Q: Which surface of the target does this nanobody cover? The target is a VWA7 N-terminal domain-containing protein from the Terrabacteria group.

Target: MHAQYHTALIRKALEADFTETALGEVIAANLGQDALRYQLGNKPHFHCDNNKIAESLAYVEEEHAVIAAVAATIAAEADGAQMRAALGHLFHTVQDFYAHSNYVDLWLESQRGRPRPPAEEIDGLVPGLLGHPGLRTGTFVMWRDLIYYVPLLGKLARRIYVSPESHEAMNLDGPERGWKFWYAYAAAYQRTCAEYQRAVATVRTAGGEAALQAFWGQA

Starting nanobody: QVQLVESGGGLVQAGGSLRLSCAASGRTSSTFGMGWFRQAPGKERESVAAIRFVGDRTHYADSVKGRFTISRDNSKNTVYLQMNSLKPEDTAVYYCAASRGLSTRDESDYQYWGQGTQVTVSS

This is the structural model for those sequences.
Amino acid sequence: MHAQYHTALIRKALEADFTETALGEVIAANLGQDALRYQLGNKPHFHCDNNKIAESLAYVEEEHAVIAAVAATIAAEADGAQMRAALGHLFHTVQDFYAHSNYVDLWLESQRGRPRPPAEEIDGLVPGLLGHPGLRTGTFVMWRDLIYYVPLLGKLARRIYVSPESHEAMNLDGPERGWKFWYAYAAAYQRTCAEYQRAVATVRTAGGEAALQAFWGQA
Amino acid sequence: QVQLVESGGGLVQAGGSLRLSCAASGRTSSTFGMGWFRQAPGKERESVAAIRFVGDRTHYADSVKGRFTISRDNSKNTVYLQMNSLKPEDTAVYYCAASRGLSTRDESDYQYWGQGTQVTVSS
């Protein structure tokens, strides 16, 4: 998902609670997961790529555990920043899940037998779809996916062969990918809200209202 | 899908009180806020109060602040609007609404709407 849409989802979910400085830290940590060193380091679970759904979910759980551990200690300004960085990281992973998977396709299939619902009606949190045996993310295979980046060869490969599971075929990173992007965006927003609600509960349970004020940058 | 059912409207004298209830059913786990709107005859529908399900944070229209209280029963998927010190200008159809996100300030933030309940405040 492109940086401007990650940013928009985070602002929409968090702006009522976080100071502008603290919100900026969440956004900076979120966008930092697109750094080239992570992509070249073959870390597809940061972006929910290469059918790494289980590893991506484990990464999200690890970032929630960081939030819990930091909230349980003596609150300091640096501790608030650590919690916000972890939140930004896990948001990037869950937001990219909807952009890089077939979740939207599975949901639209489940809606057959009625007129196609508008994008804002998508349910991004359906347990049967999140656990669906057909749920997949894009697969990056070096030689296969690199051919799409060579202008002439990429064009030829698209005419002859596009794997349904390739990163190029599943990519809903922006509205230029077509109308399904807005379904992915709406689902990602709901998931961002759900993960944030969980994070607030985690911080309150582990460190009370003082930890929440530090989390929001108001301490 | 989420269904919303309002109750508790009626006729009351100025200075009186009413308590509106909004029961949510269906896929309520995918909603993150609820609010109350009102529409008086010949006027546009306006926000009255909202509650965000993160920390149960609330906000109110200036015209009702200090008189109205929004609250949530976490165990029953129900939101209440306690309306005290009612004035004739509070006369309207009151609508419950639910949001699939944490934005609750604008009418466009809400995807689910109740049928409305009439509140009439007599002089």

A: It covers a target helix carrying Y189, C193, Y196 and Q197, plus neighboring patches around D17 and D123. Numbering is sequential along each chain, not an antibody scheme. All structures and binding changes here are computed predictions, not laboratory measurements.

Q: What is the verdict on R100K: tighter, looser or the same binding?

A: Tighter, by prediction. In CDR3, R100 hydrogen-bonds to the target's Q190 and the backbone of E121 and I122. Lysine keeps those backbone bonds and adds E120, though the Q190 bond goes, as does one from binder S103 to target Y189. Its compact charged tip may suit this cluster of carbonyls better. This design becomes the baseline.

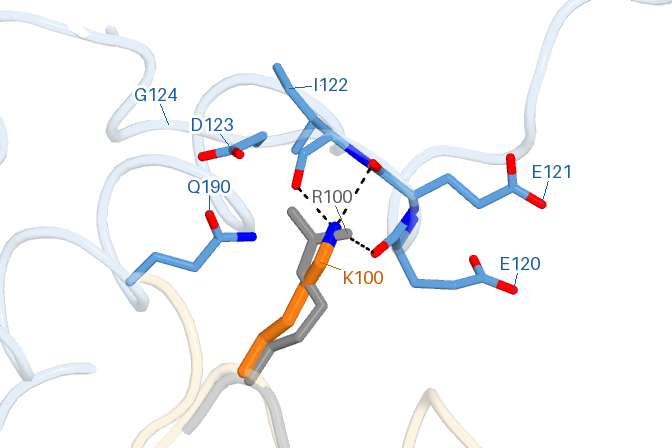
R100K, old side chain gray and new orange, with target residues E120 to G124 and Q190 in blue. Dashes in these pictures mark polar contacts in a single prediction; the text goes by what most predictions agree on, which may be fewer bonds.

Q: If the G101M design were made, would it lose grip on the target?

A: Yes, its predicted grip loosens. G101 in CDR3 only grazes target Y189 and C193. Methionine settles against Y189, but binder F32 loses target L125 and Q197, suggesting that the added bulk shifts the nanobody. Glycine stays.

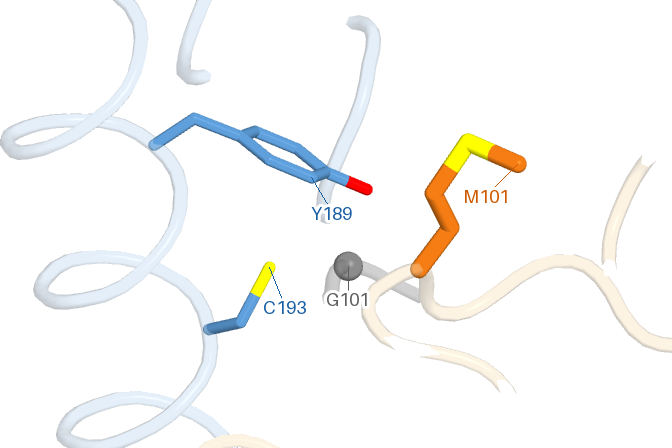
G101M beside target Y189 and C193.

Q: Does L102I cost anything in binding?

A: Yes, modelled binding drops. Like leucine, isoleucine at this CDR3 position lies against target C193 and Y196, its backbone bonded to Y189. However, binder R52 and F53 lose hydrogen bonds to target A13 and Q197, respectively. Branching nearer the backbone may disturb CDR2's seating, and leucine stays.

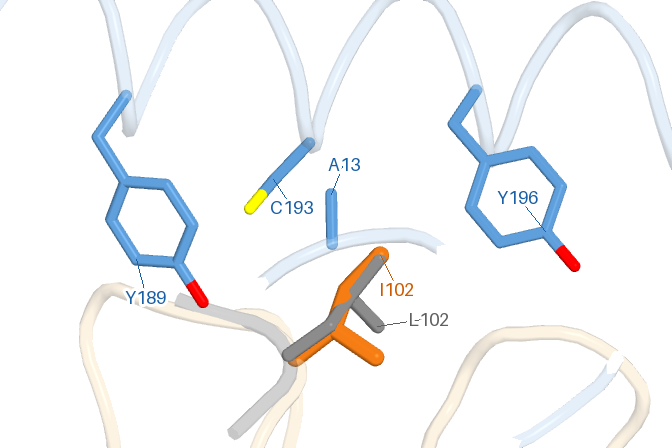
L102I with target A13, Y189, C193 and Y196.

Q: Is S103W tighter, looser or the same?

A: Looser, as computed. S103 in CDR3 touches target K12 and bonds through its backbone to Y189. Tryptophan keeps both and adds target E15, so the contacts don't explain the decline. The edit is dropped.

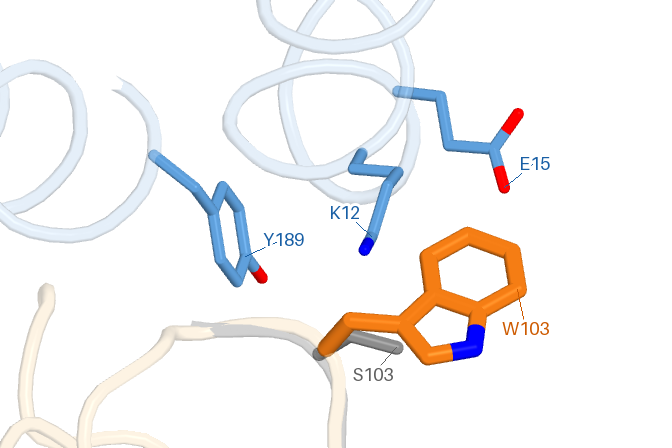
S103W near target K12, E15 and Y189.

Q: Would an R57L/L102V design lose grip?

A: Yes, its grip is expected to loosen. In CDR2, R57L trades a salt bridge with target D17 for nonpolar contact with W216. The shorter V102 touches target A13 and C193 but gives up Y196 and the bond to Y189. Either edit could be responsible, and neither is kept.

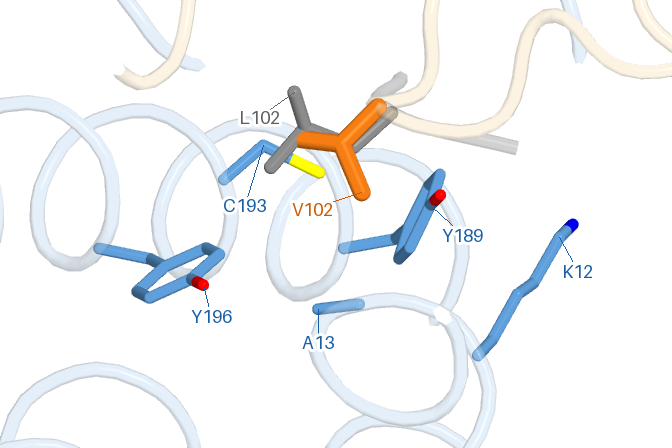
L102V among target K12, A13, Y189, C193 and Y196.

Q: Is there a binding cost to G101V/S103F?

A: Yes, a large predicted one. Two small CDR3 residues near target Y189 become bulkier. Crowding is plausible, since enlarging either position alone also fares worse, but this design's placement is too uncertain to describe its contacts. The baseline stands.

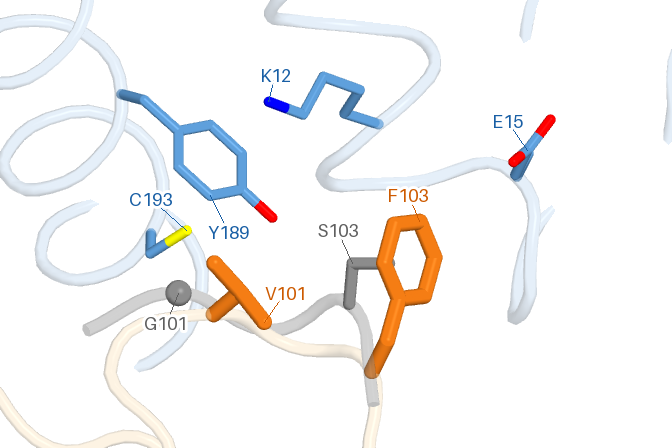
G101V/S103F with target K12, E15, Y189 and C193.

Q: What is the verdict on V54I/D109Y?

A: Far looser, in the prediction. V54 in CDR2 nestles against target Y196, Q197 and V200, and isoleucine loses V200. In CDR3, D109 skims target K12, whereas tyrosine finds no lasting partner. Binder S103 also loses its backbone bond to target Y189. The edits' effects can't be separated, and both are discarded.

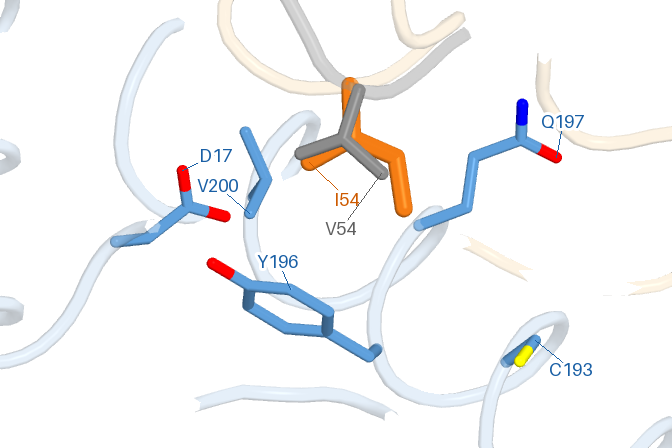
V54I with target D17, C193, Y196, Q197 and V200.

Q: If G55A were made, would its grip weaken?

A: No, its predicted grip tightens. G55 in CDR2 brushes target R204, and alanine also lightly reaches V200 and W216, although binder R27 loses its bond to target L125's backbone. The methyl may fill a small gap or steady the loop. G55A joins R100K in the baseline.

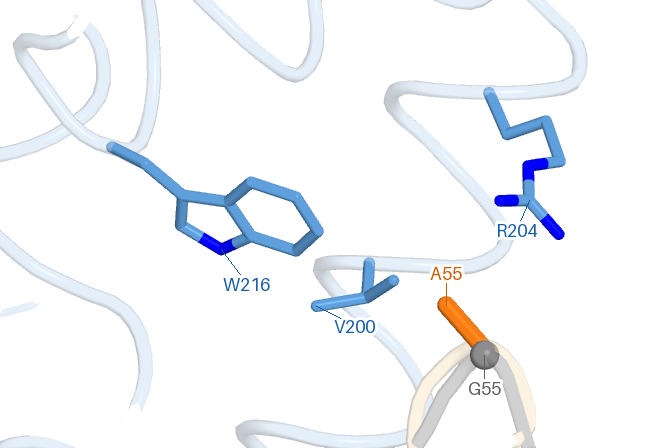
G55A facing target V200, R204 and W216.

Q: Does V54Y cost any binding?

A: Yes, computed binding falls sharply. Tyrosine retains valine's partners and adds a hydrogen bond to target D17, but neighboring binder F53 loses its backbone bond to target Q197. The ring may be too large to let CDR2 sit closely, so valine stays.

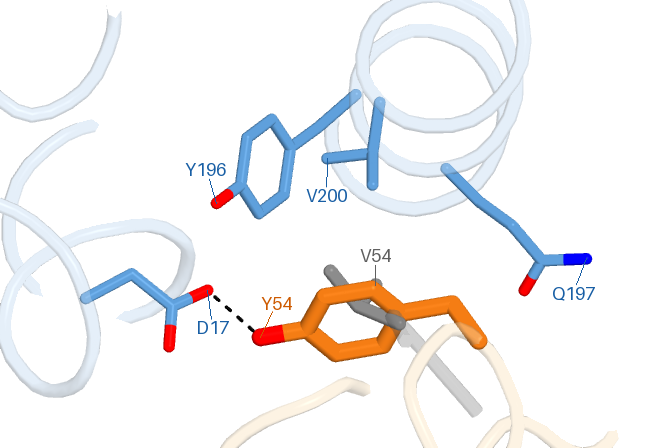
V54Y beside target D17, Y196, Q197 and V200.

Q: Tighter, looser or unchanged for L102Y?

A: Much looser, as modelled. Tyrosine keeps leucine's contacts, reaches target A13 and hydrogen-bonds to the backbone of C193. Meanwhile, binder R52 loses its bond to A13, and binder R57 leaves target W216. This site seems to select for leucine's shape, and the baseline keeps it.

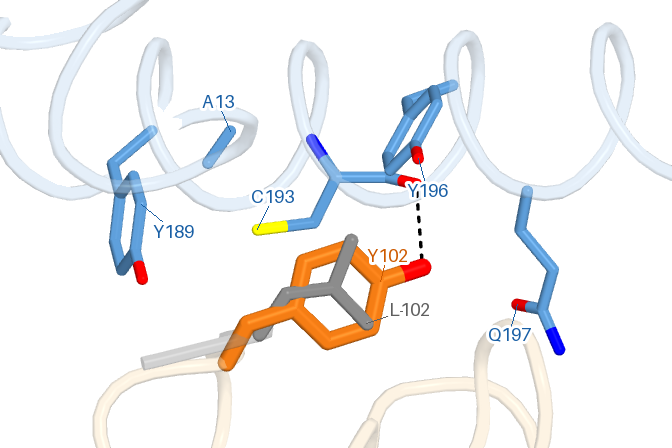
L102Y among target A13, Y189, C193, Y196 and Q197.

Q: Would the nanobody lose grip with R27I?

A: No, its predicted grip stays about the same. R27 in CDR1 forms a salt bridge with target D123, while isoleucine makes no consistent contact. The bridge may be worth little, or new packing by binder F32 and L102 may compensate. With no gain, arginine stays.

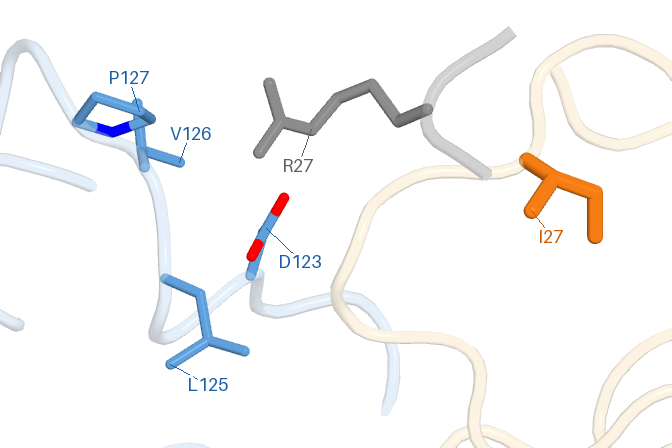
R27I near target D123, L125, V126 and P127.

Q: Does F32V carry a cost?

A: Yes, binding is predicted to weaken. This CDR1 ring spans target L125, C193, A194 and Q197, whereas valine reaches only Q197. It is probably too small to cover that largely nonpolar patch, and F32 remains.

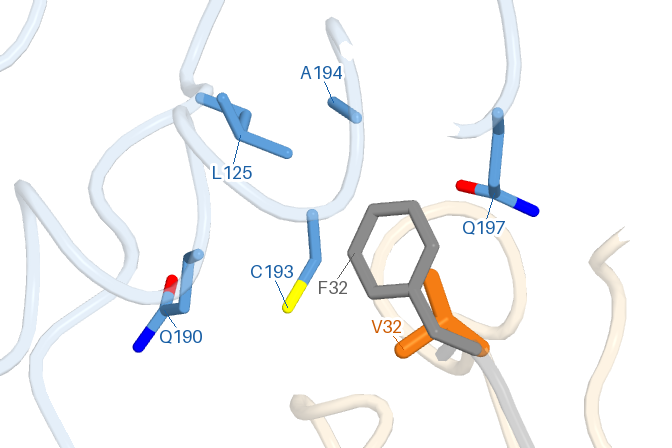
F32V with target L125, Q190, C193, A194 and Q197.

Q: How does R105E come out: tighter, looser or the same?

A: Looser, by prediction. Neither residue at this CDR3 position consistently touches the target, yet binder F32, R52 and K100 lose contacts with target Q197, A13 and Q190, respectively, while others form. Reversing the charge may act indirectly, through loop shape or electrostatics. The edit is dropped.

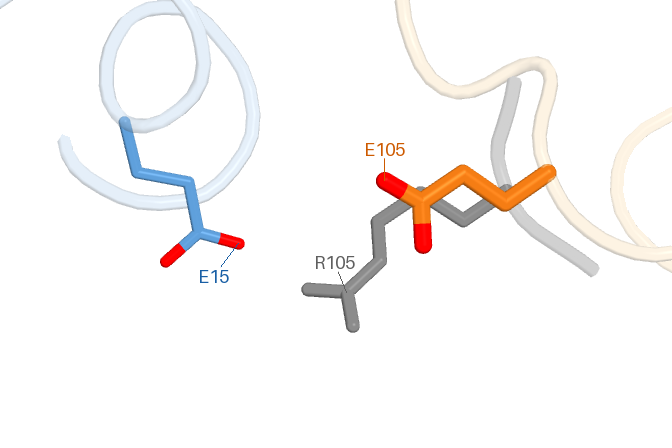
R105E with target E15.

Q: If T31V/Q111N were made, would it lose grip?

A: No, its modelled grip tightens. Position 31 in CDR1 has no stable target partner as threonine or valine, and position 111 in CDR3 just grazes target E120 with either amide. The contacts don't explain the gain, and neither edit can be credited alone. Both enter the baseline.

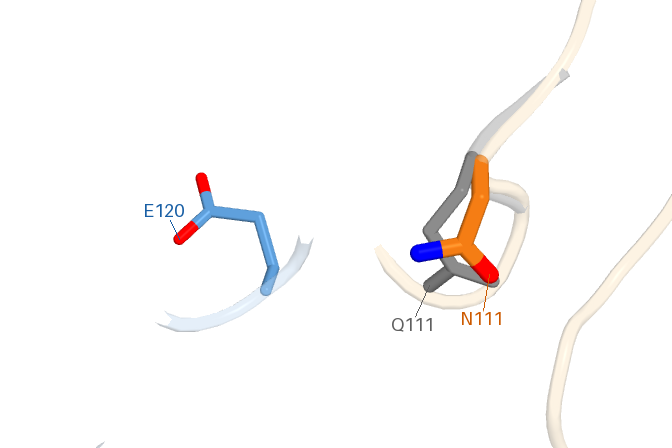
Q111N beside target E120.

Q: Which design is best overall?

A: T31V/G55A/R100K/Q111N, which is predicted to bind far better than the start, with a confidently modelled interface.

Its sequence: QVQLVESGGGLVQAGGSLRLSCAASGRTSSVFGMGWFRQAPGKERESVAAIRFVADRTHYADSVKGRFTISRDNSKNTVYLQMNSLKPEDTAVYYCAASKGLSTRDESDYNYWGQGTQVTVSS

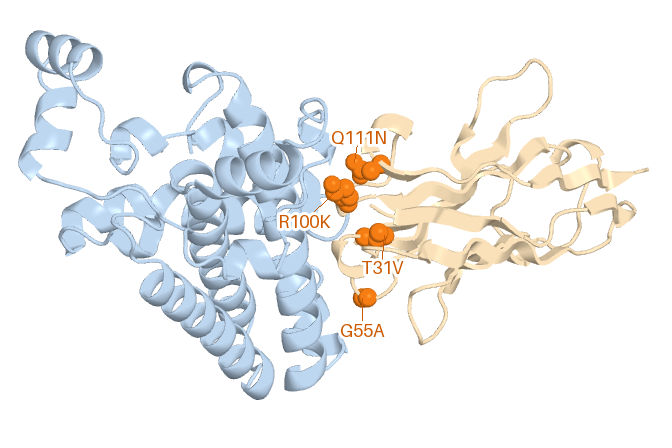
The final complex, target pale blue and binder pale orange, with T31V/G55A/R100K/Q111N as orange spheres.

Q: What does this target want from a binder?

A: The predictions favor closely fitted hydrophobic side chains against the helix carrying target C193 and Y196: phenylalanine at binder position 32, valine at 54 and leucine at 102. Around these, they favor positive charges, with binder K100 meeting the backbone of target E120 to I122, and binder R52 and R57 pairing with target D17, though neither arginine is changed alone. Binder R27's salt bridge appears dispensable.

They also favor small binder residues at 55, 101 and 103, namely alanine, glycine and serine, and V31 with N111 as a pair. They disfavor shrinking F32, reshaping L102, reversing the charge at 105, and adding bulk at 54, 101 or 103, even when the larger side chain makes new contacts.